Client: The target is a DUF4387 domain-containing protein from Bacillaceae: MKTLKDYAYMLRSKNAGPFNLTFDIIFHNQESYLKVVNSYIISQDKIAELYGCDPEQVQIYEYEKVSSIKISIPRRYPSGDIHDTDVFGAQQHVPLMNLEI

The starting antibody Fv, numbered sequentially along each chain, is: VH: DVQLQESGPSLVKPSQTLSLTCSVTGDSIRYGFWSWIRKFPGNRLEYMGYVYNRRRLHYNPSLKSRISITRDTSKNQYYLDLNSVTTEDTATYYCANNYGDYWGQGTLVTVSA VL: DIVLTQSPATLSVTPGNSVSLSCRASQSIYDFLHWYQQKSHESPRLLIKYADEKLSGIPSRFRGRGRGTRFRLSINSVETEDFGMYFCQQAIGRSGTFGGGTKLEIK

Where does it sit?

Consultant: The light-chain loops meet the target's helical E31, L34, K35 and N38. The heavy-chain loops cover target Y40 and reach the acidic D45 and E62. All structures and binding effects here are computed, not measured.

Client: The first trial combines heavy-chain R30->Y and light-chain R94->Y. R30 grazes target D45, and R94 forms a salt bridge with target E62. Does this reduce binding?

Consultant: Yes, predicted binding drops sharply. No reliable pose emerges, though losing positive charges beside acidic residues is a plausible cause.

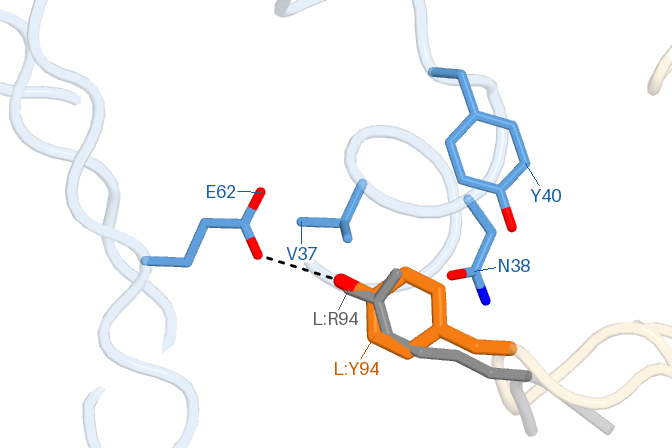
Light-chain R94->Y near target Y40 and E62, with the old side chain gray, the new one orange and target residues blue. These views use one predicted model apiece and draw its polar contacts as dashes; only those that persist from model to model count as bonds in the text.

Client: Back at the start, do heavy-chain F33->Y and Y50->L with light-chain F32->V make a weaker binder? F33 and Y50 lie against target Y40, Y50 also hydrogen-bonding to it, while F32 touches target L34 and K35.

Consultant: Yes, weaker in the prediction. Both heavy-chain replacements still touch Y40, but the hydrogen bond goes, as does light-chain A91's to target N38. V32 reaches only K35, so valine may be too short.

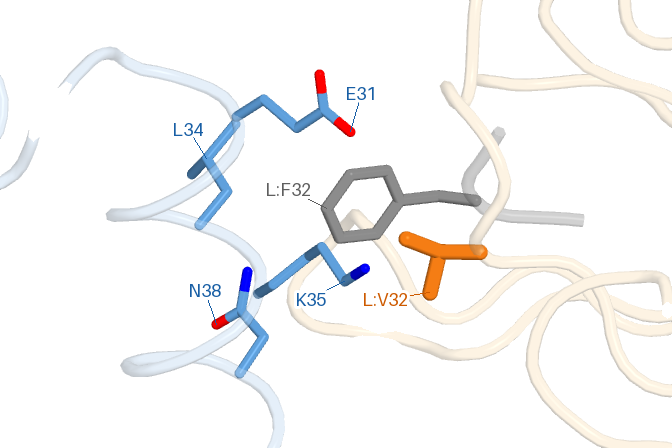
Light-chain F32->V beside target L34 and K35.

Client: Rate heavy-chain R54->S with light-chain F32->Y and I92->F: helps, hurts, or neutral? R54 skims target Q44 and D45. F32 and I92 both contact target L34, and I92's backbone bonds to target N38.

Consultant: It hurts badly, as modelled. Larger side chains might crowd L34, but without a trustworthy pose that is a guess.

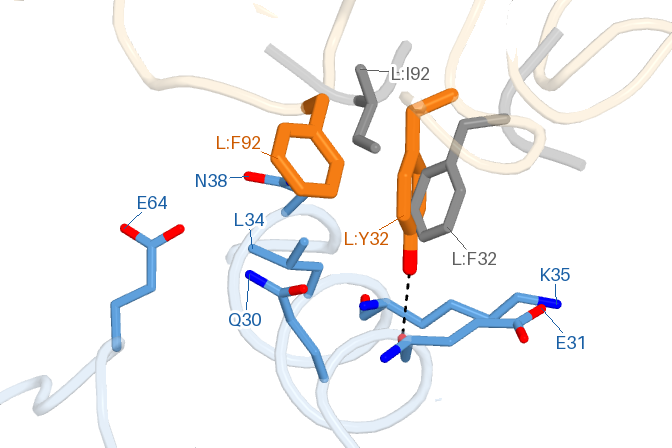
Light-chain F32->Y and I92->F around target L34, K35 and N38.

Client: Would heavy-chain Y31->K and Y99->P tighten or loosen the grip? Y31 rests on target D45 and K46 and hydrogen-bonds to target E49. Y99, in CDR-H3, hardly reaches target N38 and Y40.

Consultant: Tighten it, by prediction, so both carry forward. K31 lies against D45, P99 meets Y40, and heavy-chain Y52 gains a hydrogen bond to D45's backbone. Lysine probably suits the acidic surroundings, and proline may stiffen the loop.

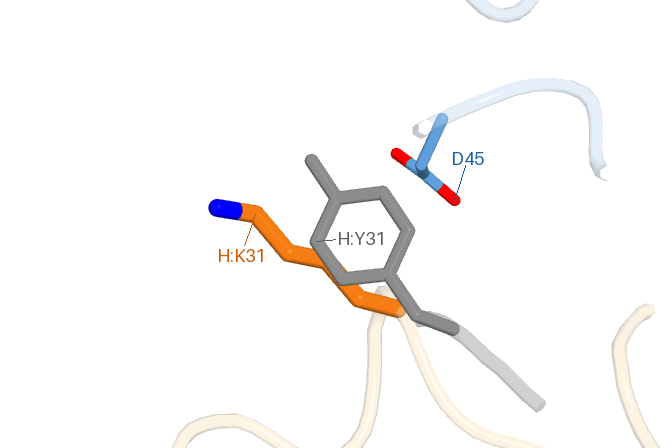
Heavy-chain Y31->K beside target D45, with the old binder laid onto the new pose.

Client: Is binding enhanced by adding heavy-chain K31->R and R56->K? K31 touches target D45, while R56 bonds to target I42's backbone and pairs with target E62.

Consultant: No, computed binding is diminished. R31 still touches D45, but K56 holds nothing steadily, and heavy-chain Y52 loses its bonds to D45. Arginine's branched tip can probably bridge partners that lysine cannot.

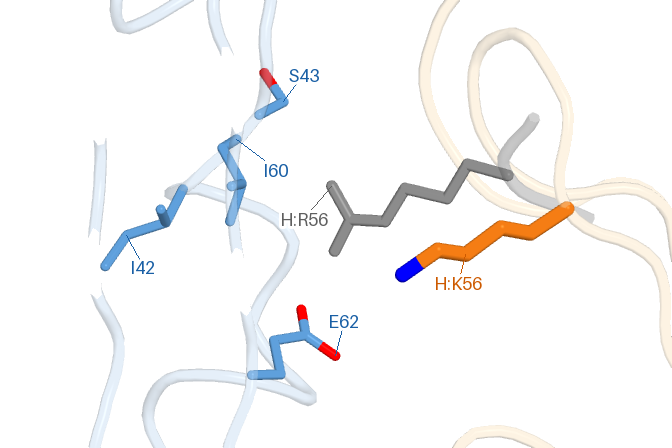
Heavy-chain R56->K near target I42 and E62.

Client: Heavy-chain N98 hydrogen-bonds to target Y40. Light-chain D31 pairs with target K35 but sits near target E31, and light-chain F32 covers target L34 and K35. Do N98->A, D31->S and F32->L reduce binding?

Consultant: No, they increase predicted binding and join the best design so far. A98 and L32 keep the packing, S31 hydrogen-bonds to both E31 and K35, and light-chain Y50 gains a bond to K35's backbone. Relieved repulsion from E31 is a likely contributor.

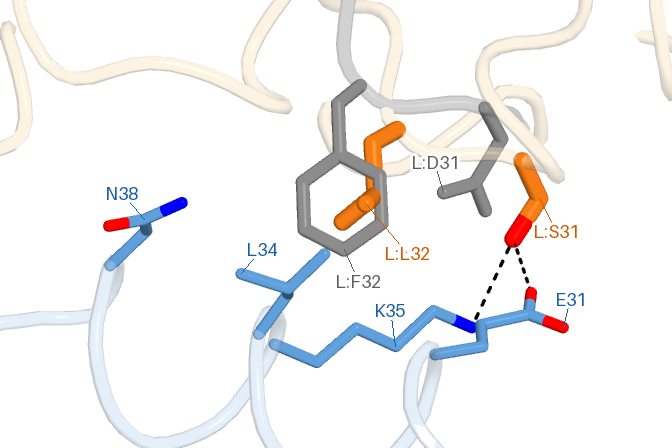
Light-chain F32->L and D31->S facing target E31, L34 and K35.

Client: Do heavy-chain K31->R and light-chain E53->F make that a weaker binder? K31 sits on target D45, and E53 only brushes target K2 and Y7.

Consultant: No, expected binding is essentially unchanged, and neither is kept. R31 retains the contact and F53 finds no steady partner. This suggests R56->K caused the earlier loss.

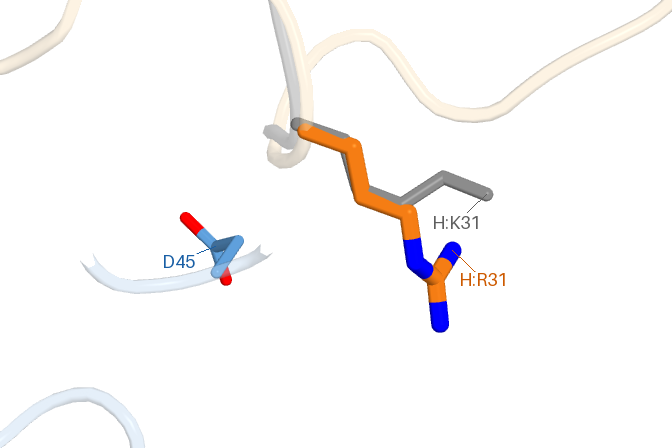
Heavy-chain K31->R beside target D45.

Client: Rate heavy-chain R30->T, K31->I, Y50->W and N53->Y. R30 now forms a salt bridge with target D45, which K31 also touches. Y50 contacts target Y40, and N53 hydrogen-bonds to target Q44.

Consultant: The set hurts predicted binding. I31 stays on D45, but the salt bridge and Q44 bond disappear. W50 scarcely meets Y40, and Y53 just grazes target E56. Any of these losses could matter.

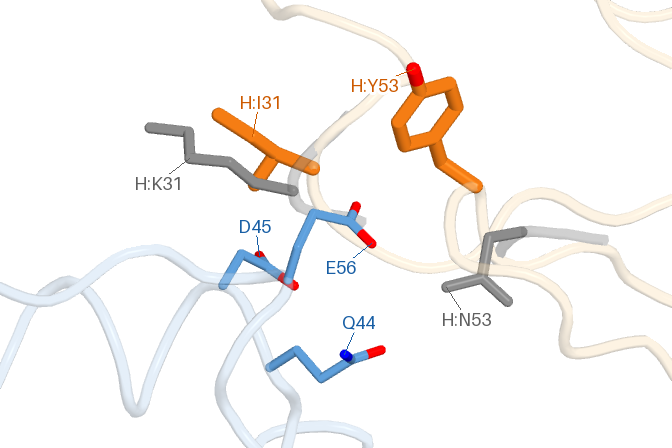
Heavy-chain K31->I and N53->Y near target Q44, D45 and E56.

Client: Would light-chain Y30->E, I92->Y and R94->K tighten or loosen the grip? Y30 leans on target E31, I92 engages target L34 and N38, and R94 now only skims N38.

Consultant: Neither, the prediction suggests, so they are dropped. E30 touches E31 despite their like charges, and K94 has no lasting contact. Y92 keeps L34 and trades the N38 bond for one to target Q30, perhaps an even exchange.

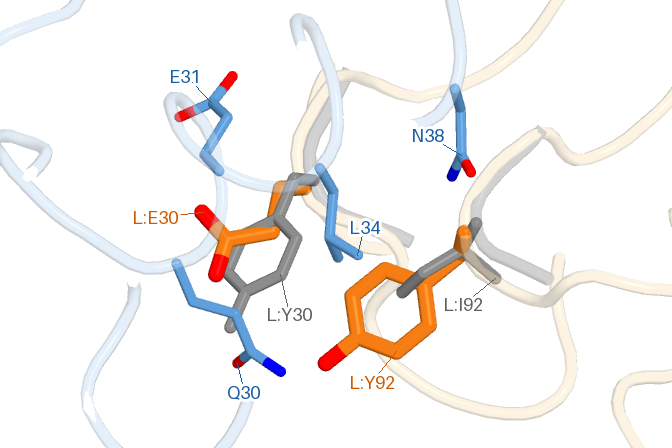
Light-chain Y30->E and I92->Y near target Q30, E31, L34 and N38.

Client: Is binding enhanced by heavy-chain R30->K and Y50->F with light-chain A91->R? The originals contact target D45, Y40 and N38 respectively.

Consultant: No, modelled binding is essentially unaltered, and none is retained. K30 preserves the salt bridge, F50 the ring contact and R91 the backbone bond, which probably explains the tolerance.

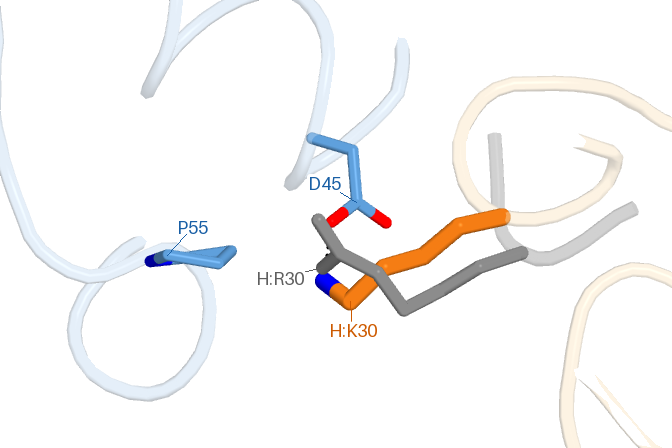
Heavy-chain R30->K beside target D45.

Client: Do light-chain S31->G, Y50->N and R94->S reduce binding? S31 hydrogen-bonds to target E31 and K35, Y50 bonds to K35's backbone, and R94 brushes target N38.

Consultant: No, predicted binding holds, though the design stays as it was. G31 keeps a backbone bond to E31, N50 still touches K35, and S94 has no stable partner. The lost side-chain bonds appear dispensable.

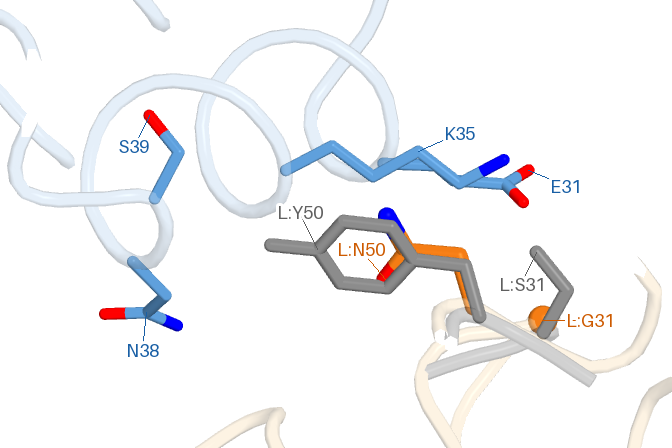
Light-chain Y50->N and S31->G beside target E31 and K35.

Client: Do heavy-chain R30->T and F33->I with light-chain Y30->F make a weaker binder? R30 pairs with target D45, F33 covers target Y40 and S43, and Y30 touches target E31.

Consultant: Yes, far weaker by computation. F30 spreads across target Q30, E31 and L34, but T30 cannot form the salt bridge and I33 misses S43. Heavy-chain K31 and Y50 also lose contact, suggesting a loosened heavy-chain hold.

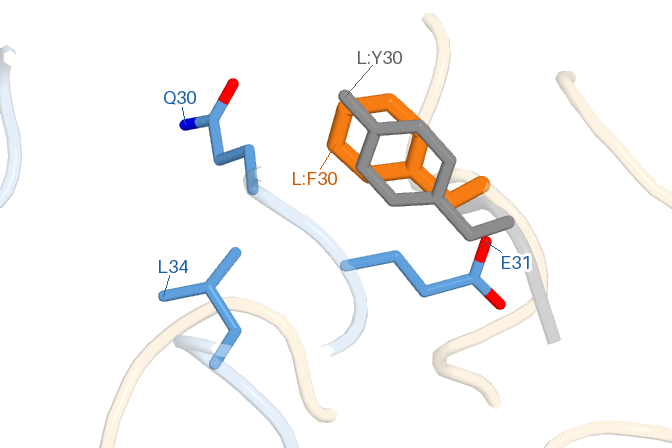
Light-chain Y30->F against target Q30, E31 and L34.

Client: Rate heavy-chain N53->Q with light-chain S31->D. N53 hydrogen-bonds to target Q44, and S31 to target E31 and K35.

Consultant: It hurts greatly in the prediction. Q53 keeps its bond and D31 pairs with K35, but D31 also puts negative charge beside E31. The pose shifts, and heavy-chain R30 loses its salt bridge. Repulsion or glutamine's extra length could be responsible.

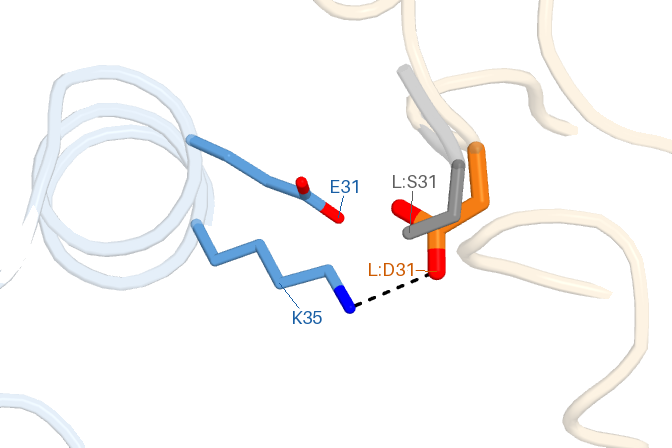
Light-chain S31->D beside target E31 and K35.

Client: Would heavy-chain R30->L and light-chain Y30->G tighten or loosen the grip? They replace the salt bridge to target D45 and the ring against target E31.

Consultant: Loosen it considerably, as modelled. Both replacements barely reach those partners, and heavy-chain Y50 slips off target Y40. Every trial removing heavy-chain R30's charge fares worse, which implicates that charge, although other substitutions always accompany it.

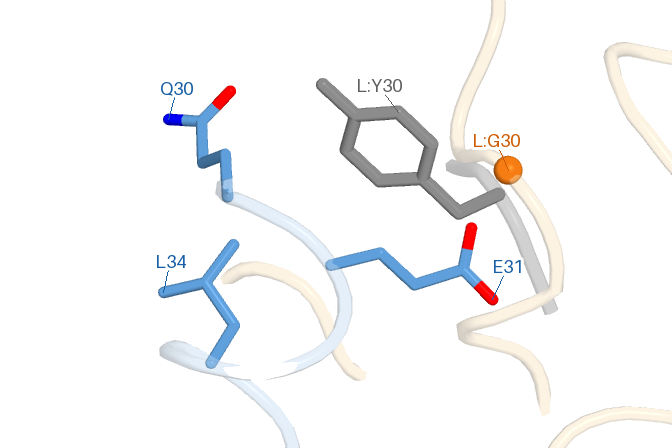
Light-chain Y30->G near target Q30, E31 and L34.

Client: Is binding enhanced by heavy-chain S28->L and G100->L with light-chain Y30->E and A91->S? S28 and G100 have no steady target contact, Y30 touches target E31, and A91's backbone bonds to target N38.

Consultant: Yes, predicted binding is enhanced, and all are kept. Neither leucine settles on the target, S91 keeps the backbone bond, and E30 sits against the like-charged E31. These contacts don't explain the gain.

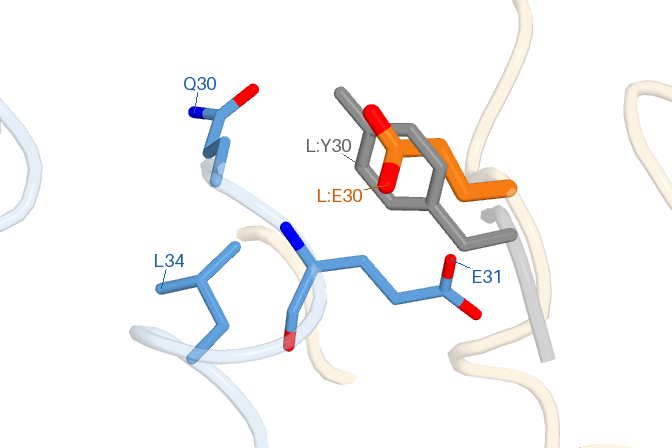
Light-chain Y30->E near target Q30, E31 and L34.

Client: Which design is best overall?

Consultant: That one, predicted to bind far better than the start, with a confidently modelled interface. It carries heavy-chain S28->L, Y31->K, N98->A, Y99->P and G100->L, plus light-chain Y30->E, D31->S, F32->L and A91->S.

Its sequence is: VH: DVQLQESGPSLVKPSQTLSLTCSVTGDLIRKGFWSWIRKFPGNRLEYMGYVYNRRRLHYNPSLKSRISITRDTSKNQYYLDLNSVTTEDTATYYCANAPLDYWGQGTLVTVSA VL: DIVLTQSPATLSVTPGNSVSLSCRASQSIESLLHWYQQKSHESPRLLIKYADEKLSGIPSRFRGRGRGTRFRLSINSVETEDFGMYFCQQSIGRSGTFGGGTKLEIK

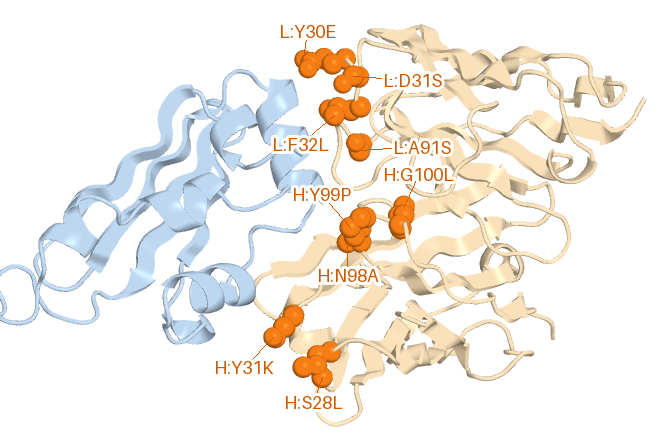
The final complex, with the target pale blue, the binder pale orange and side chains that differ from the start as orange spheres.

Client: What does this target want from a binder?

Consultant: The predictions favor lysine or arginine at heavy-chain positions 30 and 31 beside target D45, and heavy-chain R56 for target I42 and E62. Around target Y40 they favor heavy-chain F33, tyrosine or phenylalanine at 50, and compact A98 and P99. Heavy-chain Y52 and N53 supply hydrogen bonds around target Q44.

For the target's helix, they favor a small, uncharged residue at light-chain 31, leucine at light-chain 32 against L34 and K35, and a backbone bond from light-chain 91 to N38.

They argue against an uncharged heavy-chain 30, lysine at heavy-chain 56, a larger heavy-chain 53, and aspartate at light-chain 31. Because substitutions always come in groups, each preference remains an inference.